Side-chain swaps in a minibinder and its predicted interface

The target was the dinitrogenase iron-molybdenum cofactor biosynthesis domain-containing protein from Sulfolobales.

Target sequence: MRIAIPVTNGYVEGPGEALKVQIYEVEGQEYKLIEEYENPALKAMAVRGAHMLKSAIDRGVNAVIVAEMGPPGLRLLQNYKIKAYLAEGLDVKTAIEKFIKGELPELIKPTHEEHHHHHHYY

Starting binder sequence: PPVPPTFEEYRAMVREVMRGARAGDSEDNLDLQGRKARREFKRIAIHQRLSAERVARVDAIFDQLMRAINAEAPPEDILALLERLLRV

In silico complex, binder last:
């Protein structure tokens, strides 16, 4: 299976913040880096995390491992039936090893709220 | 191998949030920078095996900070919380 990980300095990051995106092929207890590219979120004017996630979708990933996930990003992944897993504070090697062991929590809700400071619906 | 996390880098991230608060940066920017600082602290906590009690105290301050940013609290309230985070 293929997974995407947003990475800076060897740590798992948020999809809107990471310098690089790494794509891994995972099989059994083994994993291999198959691609690393500059995170397209860095060139985005808005919805930066969604740009990273869309680039991963285009590469055929089945899951993502992230340090955080906002509501728009999670909705995007759910639409494509891609699972998100939380690895806050972990380096990439540790995160993948825990993923393989089933020890990373799946994100079914965002880790933070949308930036709404003036919207009220009655 | 990953670059070891440092309190120096963490404090630089906290100071960046302070700069933004003083400059009147948007809620979105302050929220983003605050989450970056919080994530760096968590890396330190794991790498240095900080006590659960210390982590809980710092987490509580970050919770207050993120709520204040989301509520668009006055800059002095946000800055006071950030000054506490410089001393963790």

All structures and binding outcomes here were computed, and none was measured.

1. Judged against the starting binder, p.Lys36Arg + p.Arg39Asn had a looser predicted hold on the target. Both sites lay in the binder's second helix, where Lys36 had rested against target Glu17 and Arg39 had formed salt bridges with target Glu13 and Glu68. The candidate could not be placed reliably on the target. A short, neutral asparagine cannot make those bridges, which may have mattered, but the effects of the two swaps were not separable.

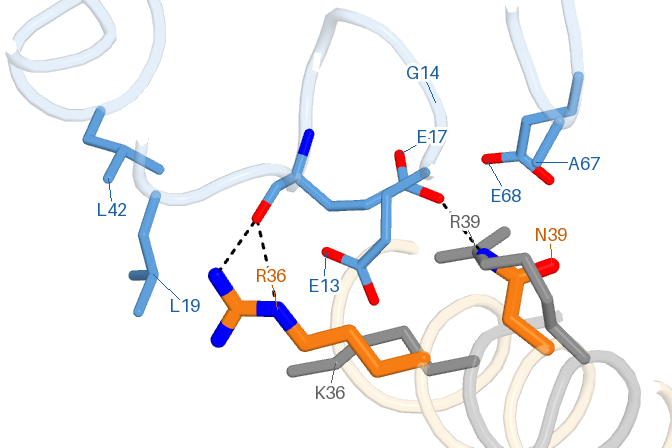
The p.Lys36Arg + p.Arg39Asn swaps near target Glu13, Glu17 and Glu68, with old side chains in gray, new ones in orange and target residues in blue. The close-ups each come from a single predicted structure, whose polar contacts are dashed; the text follows the consensus of the predictions, so the two can differ.

2. The pair p.Pro2Gln + p.Asp28Tyr gave a worse binder, by prediction. In the binder's opening loop, Pro2 had nestled against target Gly10, Tyr11 and Asp91, while Asp28 in the second helix had hydrogen-bonded to target His115. No trustworthy complex emerged. Losing the rigid proline ring or adding a bulky tyrosine could each have been responsible.

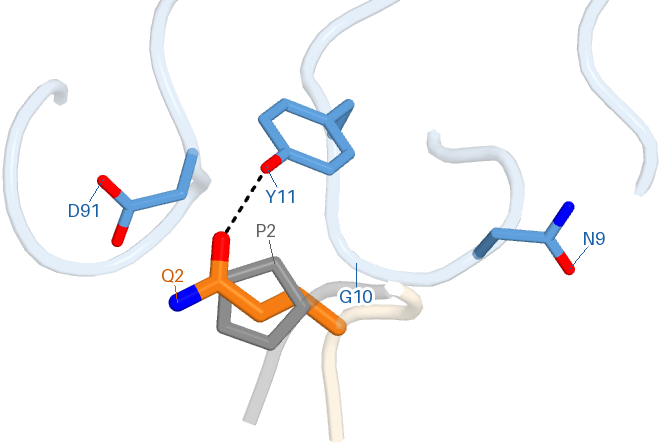
The p.Pro2Gln swap beside target Asn9, Gly10, Tyr11 and Asp91.

3. According to the model, p.Lys36His likely diminished binding. Binder Lys36 had lain against target Glu17, and with histidine the binding arrangement became uncertain. Histidine is shorter and mostly uncharged at neutral pH, so it was plausibly a poorer neighbor for a glutamate than the flexible, positive lysine.

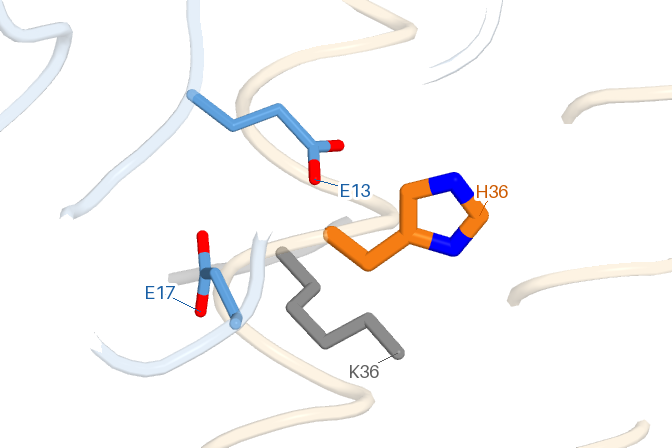
The p.Lys36His swap with target Glu13 and Glu17.

4. The predicted binding of p.Leu32Lys roughly paralleled that of the current lead, still the starting binder. Leu32, in the second helix, had touched target Glu17. The lysine formed no salt bridge there and sat near the like charge of target Arg48, while binder Arg35 stopped packing against target Glu68. Positive charge alone apparently bought nothing at this site, and the swap was not kept.

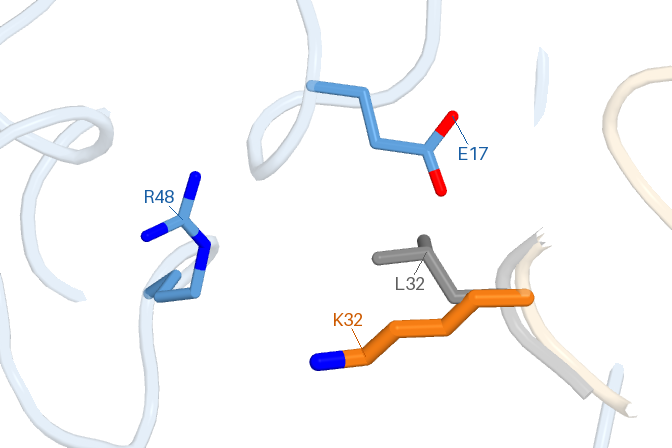
The p.Leu32Lys swap with target Glu17 and Arg48.

5. Applied to this binder, p.Lys36Glu + p.Arg43Pro was predicted to be detrimental. From the second helix, Arg43 had bridged to target Glu13, hydrogen-bonded to the backbone of target Val12 and leaned on target Tyr11 and Gly89. The candidate had no dependable bound structure. Proline offers no charge and tends to break helices, and glutamate at binder position 36 might repel target Glu17, so either swap could have done harm.

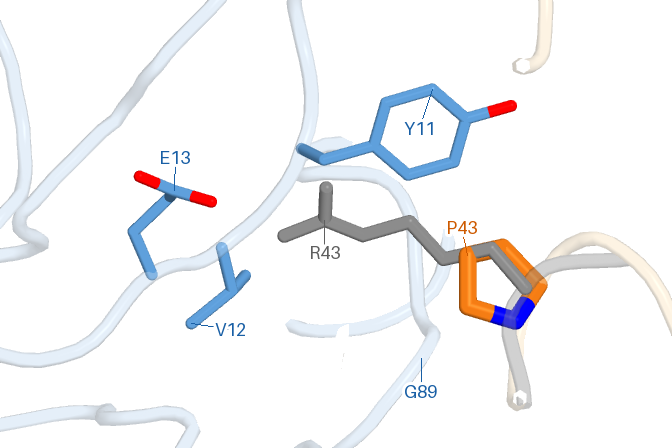
The p.Arg43Pro swap, overlaid on the earlier design's pose, with target Tyr11, Val12, Glu13 and Gly89.

6. Compared with the current lead, the p.Arg39His candidate had a looser modelled grip. Its position on the target was unresolved, but this time the change at binder position 39 stood alone. The result suggested that pairing with target Glu13 and Glu68 called for the reach and steady positive charge that arginine has and histidine lacks.

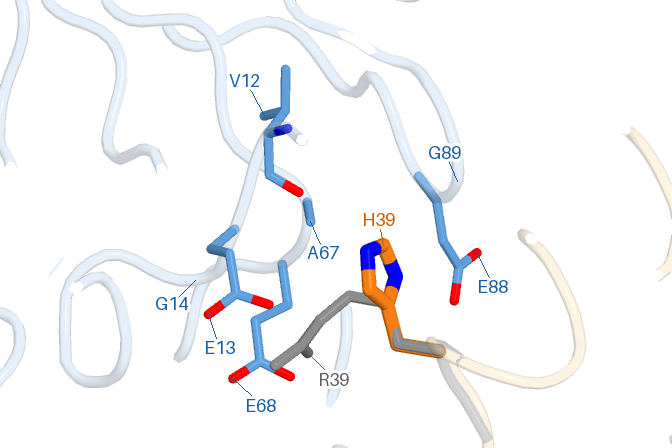
The p.Arg39His swap, laid onto the earlier design's pose, near target Glu13, Glu68 and Glu88.

7. The swap p.Leu32Arg gave a far better binder, as computed. Arg32 kept the leucine's contact with target Glu17 and added a salt bridge to it, despite lying near target Arg48. Since lysine had made no such bridge, arginine's longer reach and broad guanidinium group probably made the difference. Elsewhere, binder Pro5 settled against target Tyr11. The gain came even though binder Val3 lost its backbone hydrogen bond to target Tyr11, binder Arg35 its packing with target Glu68, and binder Lys42 its salt bridge to target Glu88. This candidate became the current lead.

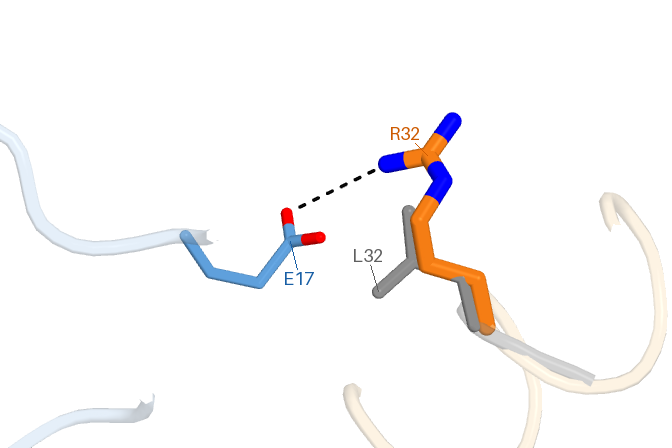
The p.Leu32Arg swap beside target Glu17.

8. The model indicated that p.Val3Thr + p.Arg32His likely diminished binding greatly. In the opening loop, binder Val3 had touched target Asn9 and shared a backbone-to-backbone hydrogen bond with it, while binder Arg32 had paired with target Glu17. No convincing placement was found. Histidine would be unlikely to sustain that salt bridge, although the more polar threonine may also have contributed.

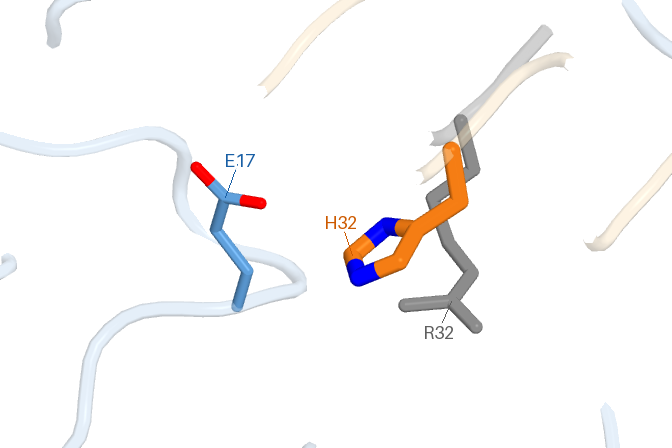
The p.Arg32His swap beside target Glu17.

9. In predicted binding, p.Arg39Tyr + p.Arg43Phe fell far short of the current lead. Both binder arginines had formed salt bridges with target Glu13, and Arg39 had also paired with target Glu68. With neutral aromatic rings in their place, the complex could not be modelled with confidence. Bulk was apparently no substitute for positive charge against this acidic patch.

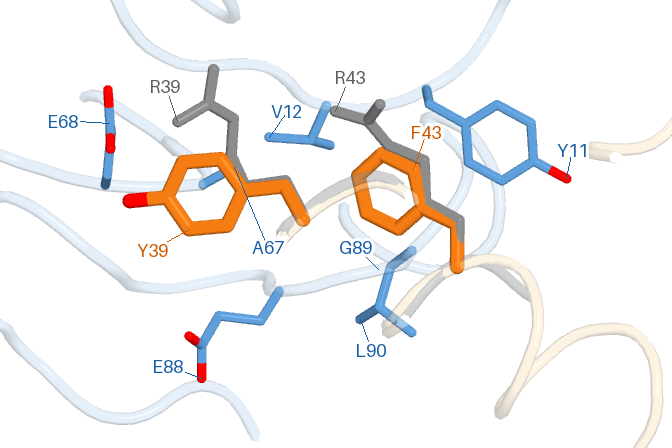
The p.Arg39Tyr + p.Arg43Phe swaps, overlaid on the earlier design's pose, near target Tyr11, Glu68 and Gly89.

10. Together, p.Arg35Lys + p.Ile46His were predicted to be highly detrimental. In the second helix, Lys35 still touched target His112 but lacked the arginine's salt bridge to target Glu68, and His46 met target Leu90 where isoleucine had met Gly89. The binder's opening loop also changed partners: Val3 let go of target Asn9, and Pro5 left target Tyr11. Binder Val3 regained its hydrogen bond to target Tyr11, binder Arg39 reached target Glu17 and binder Lys42 bridged to target Glu88, but these gains evidently did not compensate. Neither swap could be blamed alone.

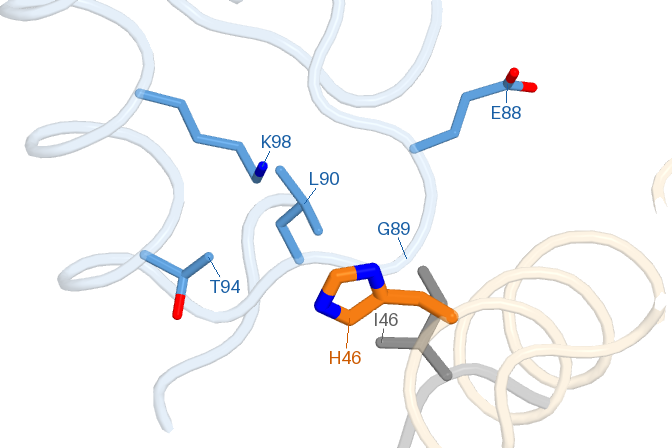
The p.Ile46His swap near target Glu88, Gly89 and Leu90.

11. Set against the current lead, p.Lys36Gln had a much looser predicted hold. In that lead, binder Lys36 made no steady target contact, whereas the glutamine hydrogen-bonded to target Glu17. Binder Pro5 lost touch with target Tyr11, and binder Arg32 no longer sat near target Arg48. These contacts did not explain so large a drop. One possibility was that lysine's charge attracted the acidic surface without needing a fixed partner.

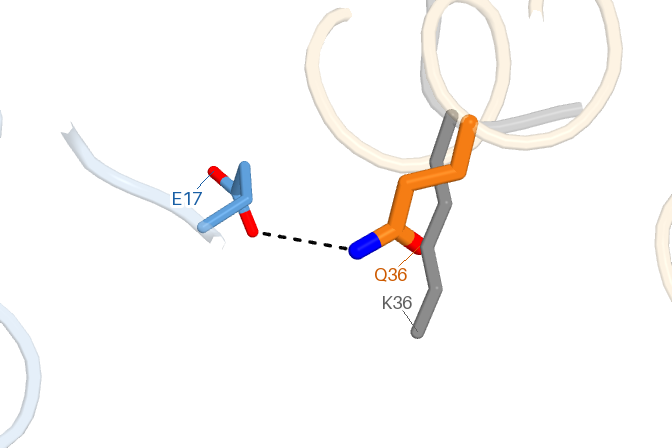
The p.Lys36Gln swap beside target Glu17.

12. The swap p.Gln64Glu brought essentially no change in computed binding. The site lay in the binder's third helix, and neither side chain made steady contact with the target. An added negative charge seemed tolerable this far from the interface, and the current lead was retained.

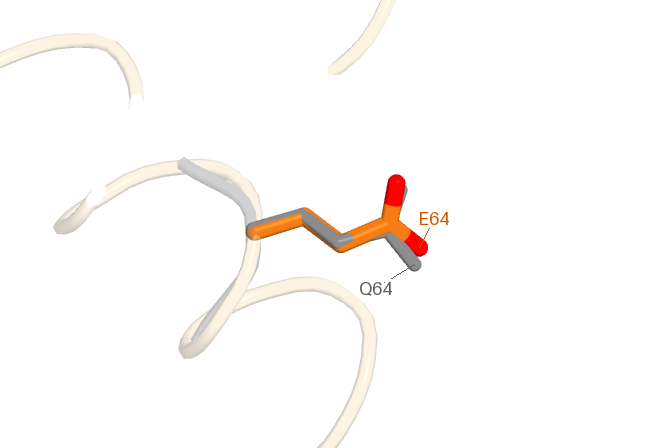
The p.Gln64Glu swap, with no target residue close enough to be drawn.

13. By the model's account, p.Asp31Glu + p.Arg39Tyr likely weakened binding sharply. Asp31, in the second helix, had touched and hydrogen-bonded to target His115, and binder Arg39 had bridged target Glu13 and Glu68. The candidate found no reliable seat on the target. Candidate 6 made the loss of arginine the natural suspect, though lengthening the acid at position 31 was never tested alone.

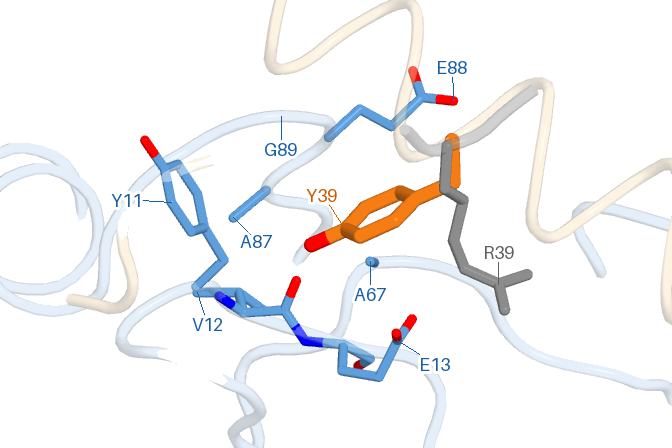
The p.Arg39Tyr swap, laid onto the earlier design's pose, near target Glu13, Ala67 and Glu88.

14. The p.Lys42Arg candidate underperformed the current lead in predicted binding. Lys42, in the second helix, had rested against target Glu88 and Gly89. Arginine kept the Glu88 contact and added a salt bridge to it, but no longer touched Gly89. The larger head group may have fitted this loop less well, although the contacts gave no firm explanation. An extra salt bridge did not guarantee a gain.

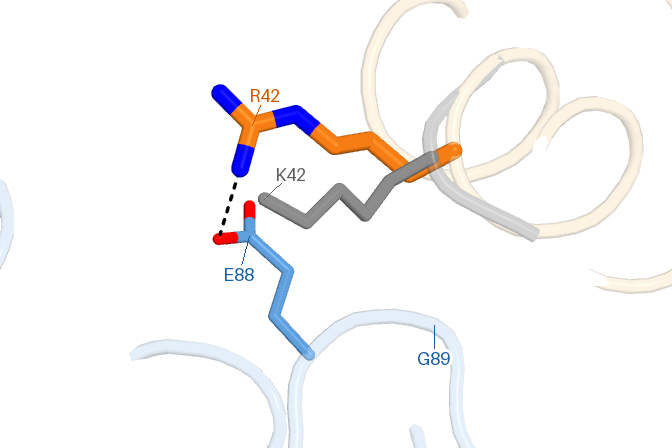
The p.Lys42Arg swap with target Glu88 and Gly89.

15. Applied to the current lead, p.Ile46Thr was predicted to be about neutral and was not carried forward. Threonine lay against target Gly89 just as isoleucine had. Both side chains branch at the beta carbon, so a compact, branched shape may have sufficed here without isoleucine's full hydrophobic bulk.

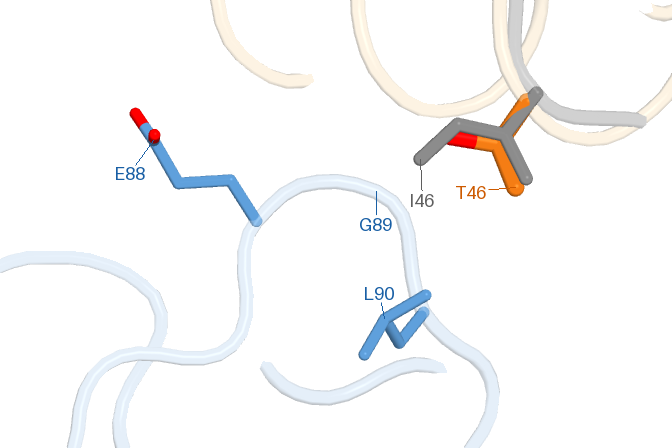
The p.Ile46Thr swap with target Glu88, Gly89 and Leu90.

16. Judged against the current lead, p.Pro4Lys + p.Phe7Trp had a firmer predicted hold. Position 4, in the opening loop, only grazed target Tyr11 before and after, and position 7, in the first helix, had no steady target contact in either form. Binder Val3 regained its backbone hydrogen bond to target Tyr11, and binder Arg39 added packing against target Glu13. Binder Arg32 lost its packing with target Glu17 but kept the salt bridge, and binder Arg43 lost its hydrogen bond to target Val12. The benefit was probably indirect and could not be assigned to either swap. Both were kept in the new lead.

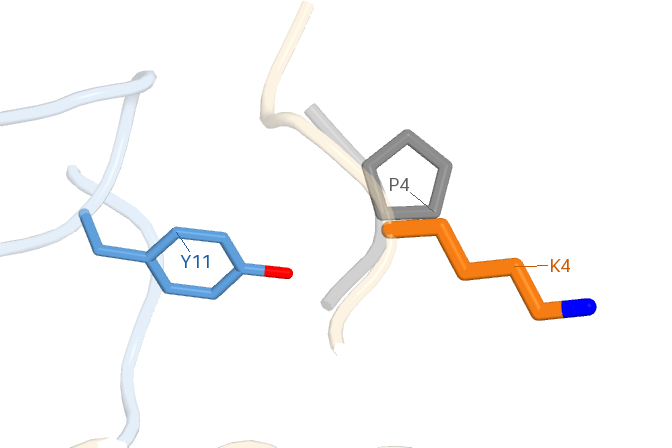
The p.Pro4Lys swap beside target Tyr11.

17. The pair p.Asp28Thr + p.Arg32Asn gave a far worse binder in the prediction. Binder position 28 had no steady target contact before or after this swap. Arg32 had paired with target Glu17, whereas Asn32 found no lasting partner, and the binder sat differently on the target. Loss of that salt bridge was the likelier cause, though an effect of the threonine could not be excluded.

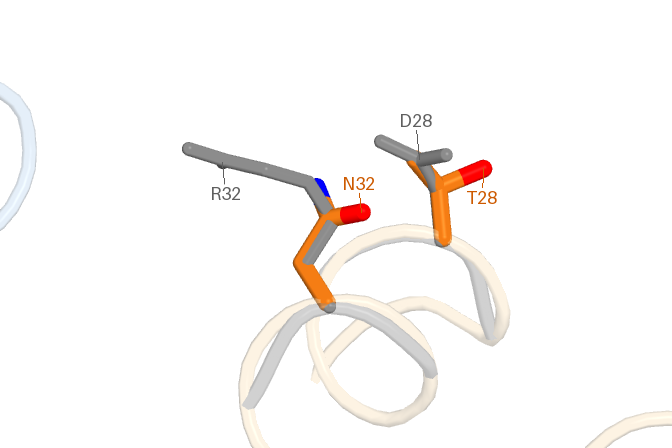
The p.Asp28Thr + p.Arg32Asn swaps, with the old binder laid onto the new pose and no target residue close enough to be drawn.

18. From what the model showed, p.Arg39Trp likely diminished binding by a wide margin. Binder Arg39 had both packed against and formed salt bridges with target Glu13 and Glu68. With tryptophan, no credible bound arrangement remained. Like asparagine, histidine and tyrosine before it, tryptophan lacked a long, positively charged arm, which was probably what these glutamates required.

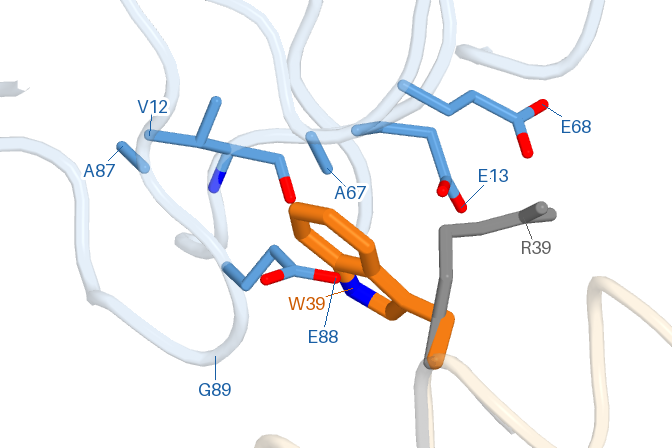
The p.Arg39Trp swap, overlaid on the earlier design's pose, near target Glu13, Glu68 and Glu88.

The best design overall was candidate 16, which carried p.Pro4Lys + p.Phe7Trp + p.Leu32Arg relative to the start. It was predicted to bind far better than the starting binder, and its interface was modelled with confidence.

Final binder sequence: PPVKPTWEEYRAMVREVMRGARAGDSEDNLDRQGRKARREFKRIAIHQRLSAERVARVDAIFDQLMRAINAEAPPEDILALLERLLRV

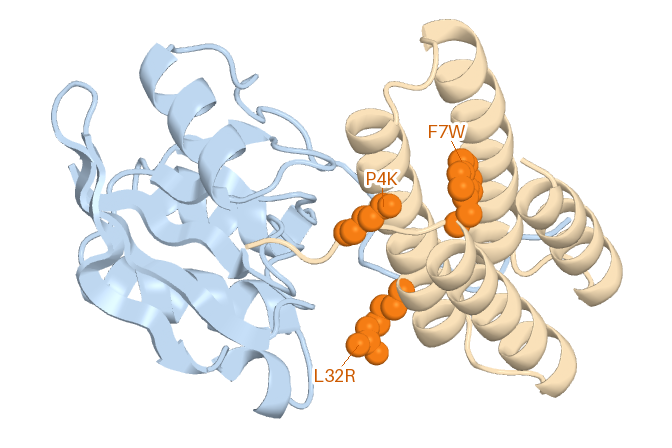
The whole final complex, with the target in pale blue, the binder in pale orange and the side chains changed by p.Pro4Lys + p.Phe7Trp + p.Leu32Arg as orange spheres.

The predictions favored a binder whose second helix presented positive side chains to glutamates in the target's loops. Binder Arg32 paired with target Glu17, Arg35 with target Glu68, Arg39 with target Glu13 and Glu68, and Arg43 with target Glu13. Single swaps supported arginine at position 32, where lysine did not match it, and at position 39. The case for arginine at 35 and 43 rested on contacts and combined swaps. Lysine was preferred at binder position 36, even without a steady contact, and at 42, beside target Glu88.

Around this charged core, the favored design kept binder Pro2 and Val3 against the target loop from Asn9 to Tyr11, and either isoleucine or threonine served at binder position 46, against target Gly89. Binder Lys4 and Trp7 were favored as a pair. Binder Glu27 and Ala73 touched target His116 and Tyr121, respectively, but were never varied.

The predictions argued against trading the second helix's positive residues for neutral, aromatic or acidic ones, or for proline. They also argued against treating lysine and arginine as interchangeable, since arginine did better at binder position 32 and lysine at 42.